The target is an MD-2-related lipid-recognition domain-containing protein from Chironomus.

Target sequence: MKGKFASLILFSFIAFVSLTDMKFSRCGDNNIYRGLNCAINRVAIEGCNVNVTKDCSLKRGNNASMVVDFTPDFDAENSTVTIHAITFGEKAWPGMDTNGCKFMTCPIESGVNNTYSYGVQVSYTYPLATVPIRVVFASNNQPKCCFVTKIKIEKSN

Starting nanobody, numbered sequentially along the chain: QVQLQESGGGLVQAGGSLRLSCAASGSNVDTLRVGWYRQAPGKQRELVAVIFRSNTKVADSVKGRFTISRDNAKNTVYLQMDSLRPEDTAVYYCNAIDIFEPSEDYWGQGTQVTVSS

Modelled complex:
Amino acid sequence: MKGKFASLILFSFIAFVSLTDMKFSRCGDNNIYRGLNCAINRVAIEGCNVNVTKDCSLKRGNNASMVVDFTPDFDAENSTVTIHAITFGEKAWPGMDTNGCKFMTCPIESGVNNTYSYGVQVSYTYPLATVPIRVVFASNNQPKCCFVTKIKIEKSN
Amino acid sequence: QVQLQESGGGLVQAGGSLRLSCAASGSNVDTLRVGWYRQAPGKQRELVAVIFRSNTKVADSVKGRFTISRDNAKNTVYLQMDSLRPEDTAVYYCNAIDIFEPSEDYWGQGTQVTVSS
């Protein structure tokens, strides 16, 4: 008897996930976000559960990442990136690491395409709802890029 | 738990080339932000190049001479070092951040690169 079966188990850990394009919008013309010219080229979710209507949802307990392709109109050595849930007010997304350079290449160069990819294990404490979120890229505490999208969270079963 | 293993260092004459490899295990390299750093004796460790998703960045001091790339099938990141100079002599370290475990970063053991004049 040869103990070769352990080697086959190791290759089953790699899962392929697809990117699902998300609709997104500008942050609007309120005072904080007025005049931002950073181009958001694509917002996508990796790790979606996609239903028959092609809506993306995130199952609790699963890994997911938000992938943002953008063209900055600014130079910066670093950036903070925040996500707020837009409910009755705005609440910071719990447990987020706002150090943007962990999730993109820095420094940021004006006119040079970049990709921000933020990963999360979808918490069992997240609401089972469709949640509008605002994503803001800032440098020196000044907003530089901003967009809004919606995420849907569903139960694991 | 990400583990990184560097290889490909050695002694090379000025003007020569080397390719460093950073083999990752425990995570998929396409979810890793992978950087090459170097440290010469008495100097601080400095970023040389970084790759994340489809984006790369190379430090100004090595731009045009060094190229970073990734092979997803081999779960490996490469640093191609061309037109080497004596001032490139350093220990080269691979660093990785897993976007799903961003509070931890992982380092390889280092590989010596020595460029003789």

All structures and binding outcomes here are computed predictions, and none has been checked by experiment.

The first step mutates isoleucine 97 to valine and isoleucine 99 to leucine, both in the binder's CDR3 loop. Ile97 rests against the target's Lys102, and Ile99 against its Phe103 and Gly119. The sequence containing both mutations is predicted to bind much more loosely than the starting design, which remains the reference, the best design so far. The variant cannot be placed reliably on the target. Both swaps conserve hydrophobicity, so shape may be the problem, though this step cannot say at which position.

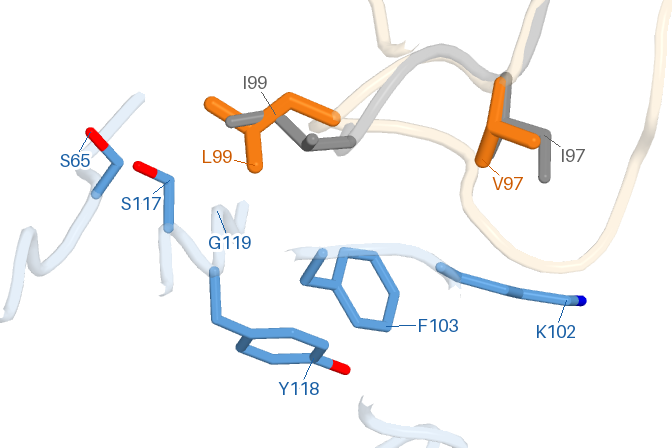
Isoleucine 97 to valine and isoleucine 99 to leucine near target Lys102, Phe103 and Gly119, with old side chains gray, new ones orange and target residues blue. Throughout, dashed lines are the polar contacts of just the one model drawn; the text goes by what most predictions agree on, which may be fewer bonds.

Next comes proline 102 to glycine in CDR3. The proline lies against the target's Phe103, and its backbone hydrogen-bonds to the target's Lys102. The modelled complex is far weaker than the reference, and no dependable binding arrangement emerges. Proline restricts the backbone while glycine frees it, so the mutation probably costs both a nonpolar contact and a loop already shaped for binding.

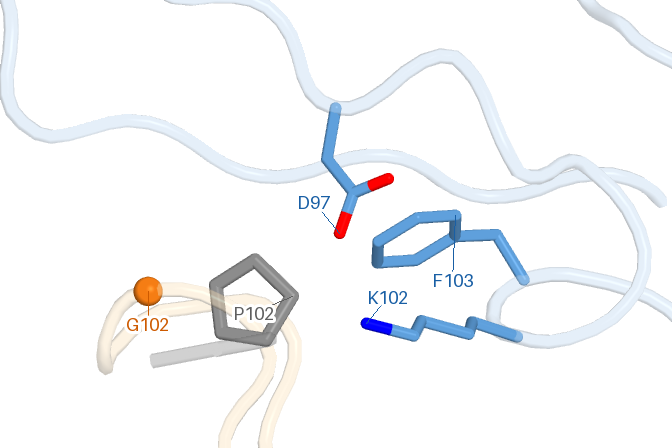
Proline 102 to glycine beside target Asp97, Lys102 and Phe103.

The third step changes phenylalanine 100 to tyrosine. This CDR3 ring sits against target Asn63, Ala64, Gly119 and Val120. When the mutation is introduced into the reference, predicted binding declines, and the binder's position becomes uncertain. Tyrosine adds only a hydroxyl, which may lack room or a hydrogen-bonding partner on this patch.

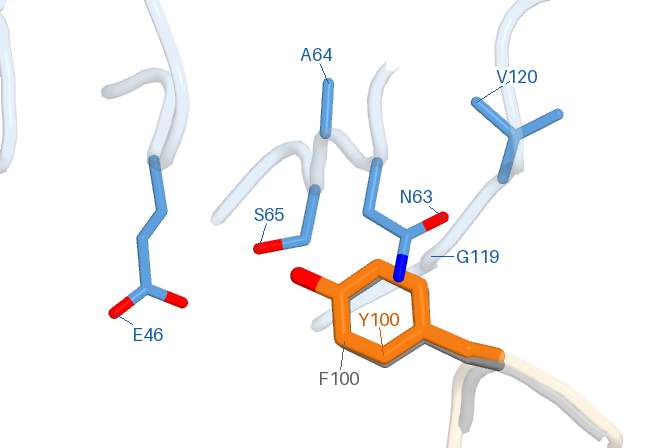
Phenylalanine 100 to tyrosine near target Asn63, Ala64, Gly119 and Val120.

Isoleucine 99 to leucine now comes with serine 103 to glycine, also in CDR3. Ile99 contacts target Phe103 and Gly119, while Ser103 just grazes target Lys102. It seems from the prediction that this pair is highly unfavorable to binding. No trustworthy complex results. Leucine 99 is shared with the first step, which makes it a suspect, although glycine could also loosen the loop.

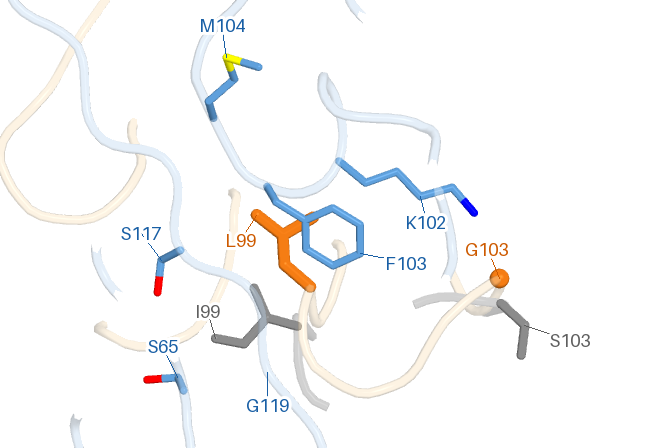
Isoleucine 99 to leucine and serine 103 to glycine, laid onto the earlier design's pose near target Lys102, Phe103 and Gly119.

The following step combines aspartate 30 to isoleucine with isoleucine 99 to leucine. Asp30, in CDR1, has no lasting contact with the target, whereas Ile99 meets its Phe103 and Gly119. With the reference as the baseline, the pair sharply lowers predicted affinity, and again the binder finds no settled position. Leucine 99 has now fared badly with three different partners. It is never tested alone, but the simplest inference is that this site prefers isoleucine, which branches closer to the backbone.

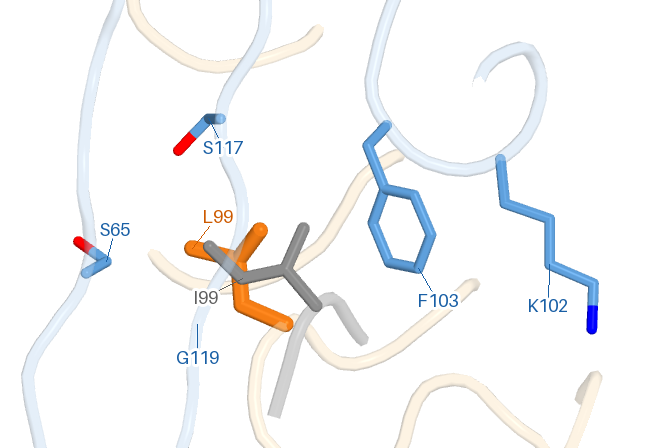
Isoleucine 99 to leucine near target Ser117, Gly119 and Phe103.

Step six takes phenylalanine 52 to valine in CDR2 and isoleucine 97 to valine in CDR3. Phe52 touches target Phe103, Met104 and Ser117, and Ile97 touches target Lys102. When it comes to this pair, predicted binding gets better, and the variant becomes the reference.

Val52 keeps contact with Met104, and Val97 with Lys102. The binder's Arg53 now reaches target Val67 and its Ile99 reaches target Ser117, while its Asn55 trades hydrogen bonds with target Thr115 for simple contact. Removing the bulky ring may let neighboring residues settle closer, though neither mutation can be credited alone. Valine 97 is evidently tolerated here, adding to the suspicion of leucine 99.

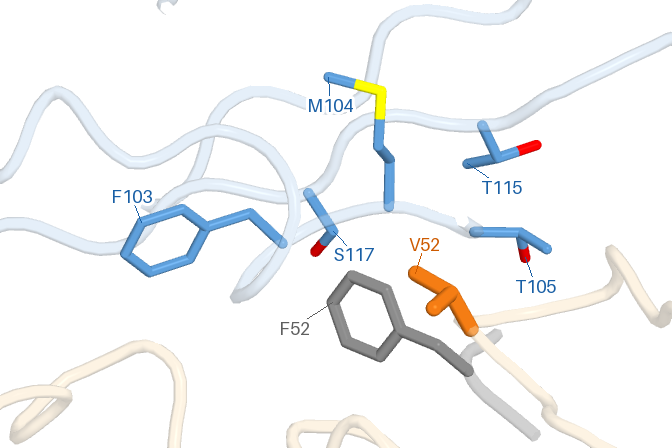
Phenylalanine 52 to valine near target Phe103, Met104 and Ser117.

Leucine 32 to valine is next, together with proline 102 to glycine. Leu32, in CDR1, makes no consistent target contact. Pro102 now lies against target Asp97 and Phe103 and retains its backbone bond to target Lys102. The sequence containing these mutations is expected to bind more loosely than the reference. Val32 stays out of the interface, and Gly102 only brushes Asp97, losing the Phe103 contact and the hydrogen bond. Those losses plausibly explain the decline, in line with the earlier glycine result.

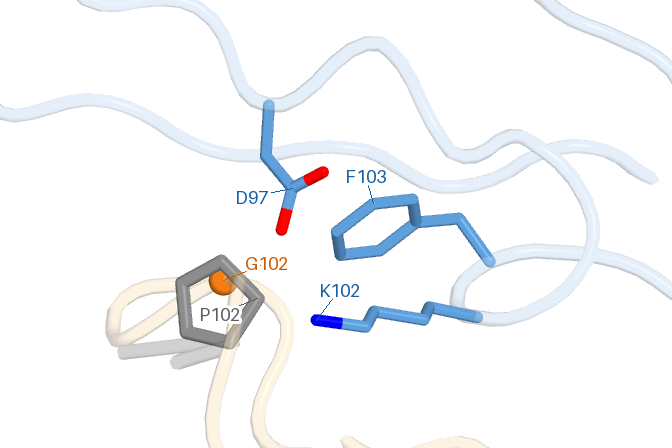
Proline 102 to glycine with target Asp97, Lys102 and Phe103.

The eighth step mutates threonine 31 to phenylalanine in CDR1 and asparagine 55 to serine in CDR2. Thr31 only skims the target's Glu46. Asn55 contacts target Asn114 and Thr115 and hydrogen-bonds to the backbone of target Asn113. The resulting complex is predicted to be much tighter than the reference, and this variant takes its place.

Phe31 rests fully against Glu46. Ser55 gives up the Asn113 bond but hydrogen-bonds to both the backbone and side chain of Thr115. Elsewhere, binder Lys57 gains contact with target Pro107, and binder Arg33 loses a bond to the backbone of target Met104. The ring probably buries more surface, and the short serine may fit the target strand better, but their contributions cannot be separated.

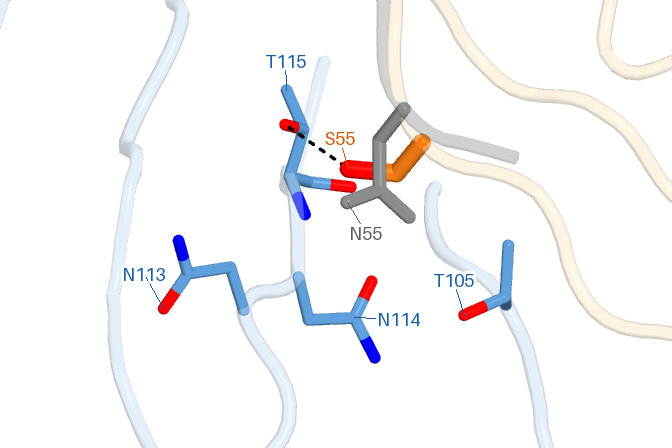
Asparagine 55 to serine beside target Asn113, Asn114 and Thr115.

Valine 34 to methionine changes a CDR1 residue that has no regular contact with the target. When it is introduced into the reference, predicted binding holds roughly steady, and the mutation is not kept. Met34 also stays clear of the target, which likely explains the indifference. The binder's Arg53 loses its hydrogen bonds to target Ser65 and Ser117, suggesting that these matter little.

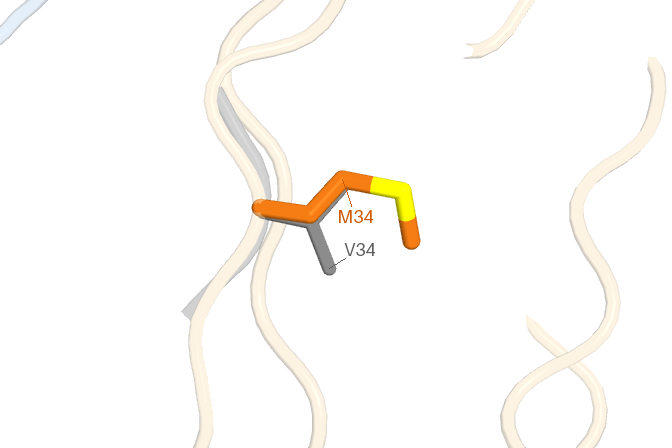
Valine 34 to methionine, with no target residue close enough to be drawn.

The next step changes phenylalanine 31 to glycine and valine 52 to leucine. Phe31 covers target Glu46, and Val52 at this stage touches target Phe103 and Met104. The pair appears strongly unfavorable to predicted binding, with no reliable placement of the binder. Glycine removes the ring and makes CDR1 more flexible, while leucine may fit poorly. Size alone is an unconvincing objection to leucine, since the starting design accommodates phenylalanine at position 52.

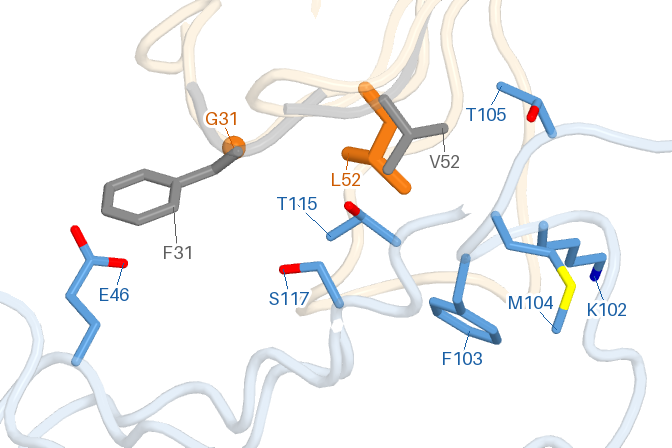
Phenylalanine 31 to glycine and valine 52 to leucine near target Glu46, Phe103 and Met104.

Step eleven introduces arginine 53 to tyrosine and proline 102 to tyrosine. Arg53, in CDR2, forms a salt bridge with target Glu46, hydrogen-bonds to target Ser65 and Ser117, and touches target Thr115. Pro102 meets target Asp97, Lys102 and Phe103. Against the reference, these mutations greatly lower computed affinity, and the binding arrangement is unresolved. Tyrosine can supply neither arginine's positive charge nor proline's backbone constraint, so either change could be responsible.

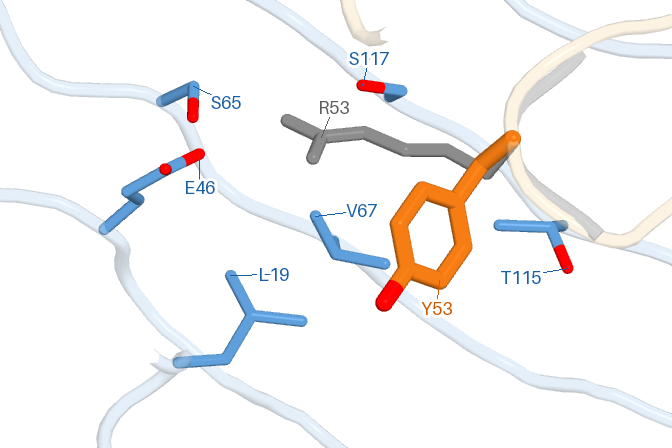
Arginine 53 to tyrosine, laid onto the earlier design's pose near target Glu46, Ser65 and Ser117.

Proline 102 to glycine is then paired with serine 103 to glycine. The proline contacts target Asp97 and Phe103 and bonds to target Lys102, while the serine lightly touches Asp97 and Lys102. Here predicted binding gets much worse. Gly102 loses Phe103, although Gly103 takes over the backbone bond to Lys102. New hydrogen bonds even link binder Arg33 and Ile99 to the backbones of target Met104 and Gly119, respectively. These gains apparently cannot offset losing the proline ring, perhaps because adjacent glycines leave the loop too mobile.

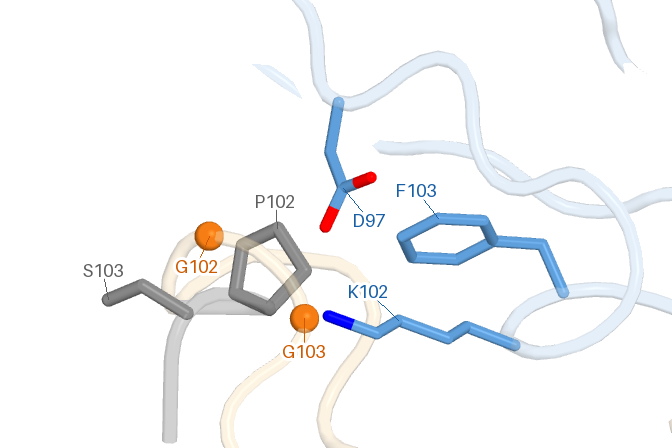
Proline 102 to glycine and serine 103 to glycine beside target Asp97, Lys102 and Phe103.

In CDR2, the next mutations are valine 50 to leucine and serine 55 to glutamine. Val50 touches target Thr105, and Ser55 touches target Asn114 and hydrogen-bonds to target Thr115. The sequence containing both is predicted to bind far more loosely. Leu50 still meets Thr105, and Gln55 lies along Asn113, Asn114 and Thr115 without hydrogen-bonding to them. Glutamine may be too long to put its polar group where serine does, though crowding by leucine could contribute.

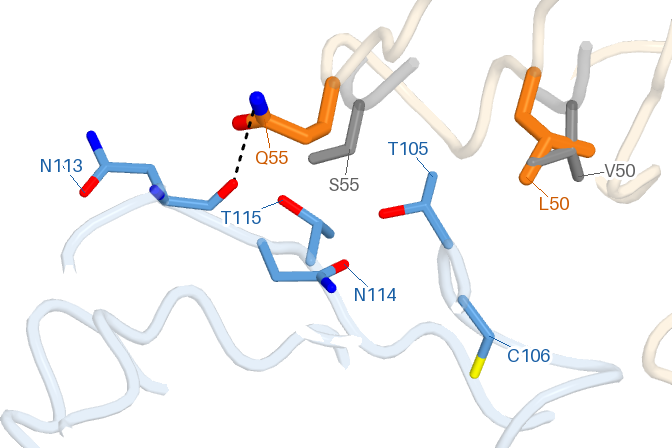
Valine 50 to leucine and serine 55 to glutamine near target Thr105, Asn114 and Thr115.

Step fourteen makes serine 54 to glycine and threonine 56 to serine. These CDR2 residues have only glancing contact with target Thr115 and Thr105, respectively. The modelled complex is much weaker than the reference. Both replacements keep those faint contacts. Binder Ser55 swaps a hydrogen bond to Thr115 for one to target Asn114, and binder Arg53 loses its bond to target Ser65. Such modest shifts do not explain so large a drop, although a more flexible loop might.

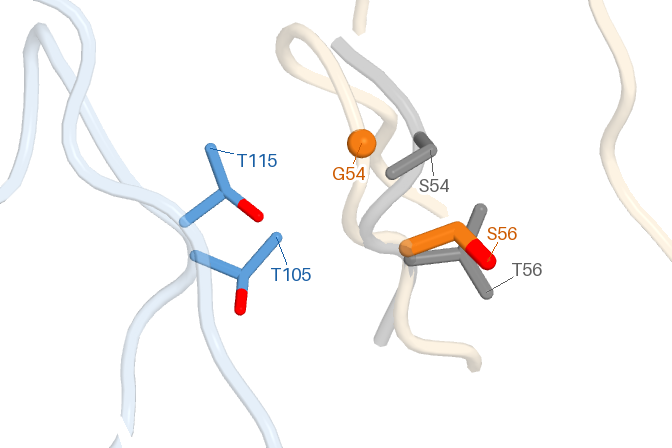
Serine 54 to glycine and threonine 56 to serine near target Thr105 and Thr115.

The next step is serine 54 to phenylalanine, again replacing the side chain that skims target Thr115. When it is introduced into the reference, predicted binding improves, and the mutation is kept. Phe54 lies against target Val67 and Thr115, probably covering nonpolar surface that serine cannot reach. Binder Ser55 gains contact with target Thr105 and a hydrogen bond to target Asn114, and binder Glu101 bonds to target Gln121. Arg53 of the binder loses its Thr115 contact and its bonds to target Ser65 and Ser117, but keeps the salt bridge.

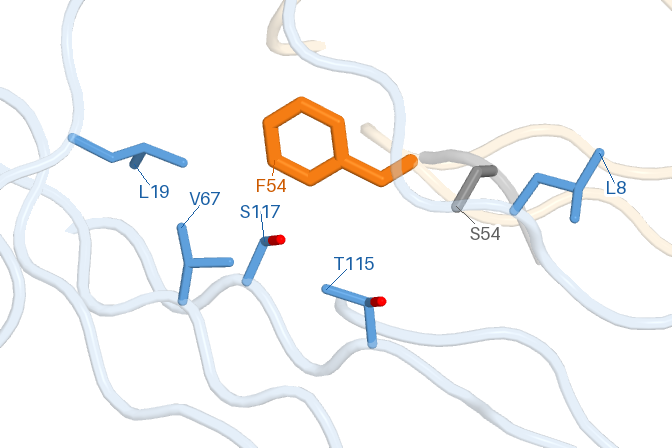
Serine 54 to phenylalanine near target Val67 and Thr115.

This variant is the best overall, with a confidently modelled interface and far better predicted binding than the start. It carries threonine 31 to phenylalanine, phenylalanine 52 to valine, serine 54 to phenylalanine, asparagine 55 to serine and isoleucine 97 to valine.

Final sequence: QVQLQESGGGLVQAGGSLRLSCAASGSNVDFLRVGWYRQAPGKQRELVAVIVRFSTKVADSVKGRFTISRDNAKNTVYLQMDSLRPEDTAVYYCNAVDIFEPSEDYWGQGTQVTVSS

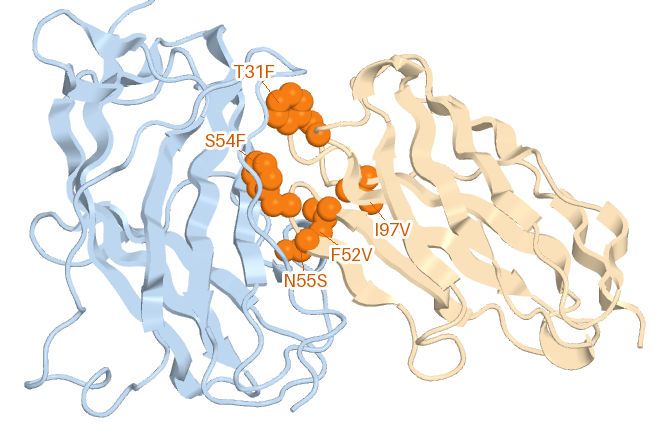
The whole final complex, with the target pale blue, the binder pale orange and side chains that differ from the start as orange spheres.

The predictions favor a binder that keeps its CDR3 shape: Ile99 against target Phe103 and Gly119, Phe100 against target Asn63, Ala64 and Val120, and rigid Pro102 beside target Lys102 and Phe103. In CDR2 they favor compact valines at 50 and 52, an aromatic ring at 54 over target Val67 and Thr115, and a short hydrogen-bonding side chain at 55. The best design also places a ring at 31 against target Glu46, keeps Arg33 bonded to the backbone of target Cys101, and pairs positive Arg53 and Lys57 with target Glu46 and Glu109, respectively.

The predictions argue most directly against glycine at 102 and tyrosine at 100. On evidence from paired mutations, they also discourage leucine at 99, glutamine at 55, removing the charge at 53 and adding glycines to the binding loops.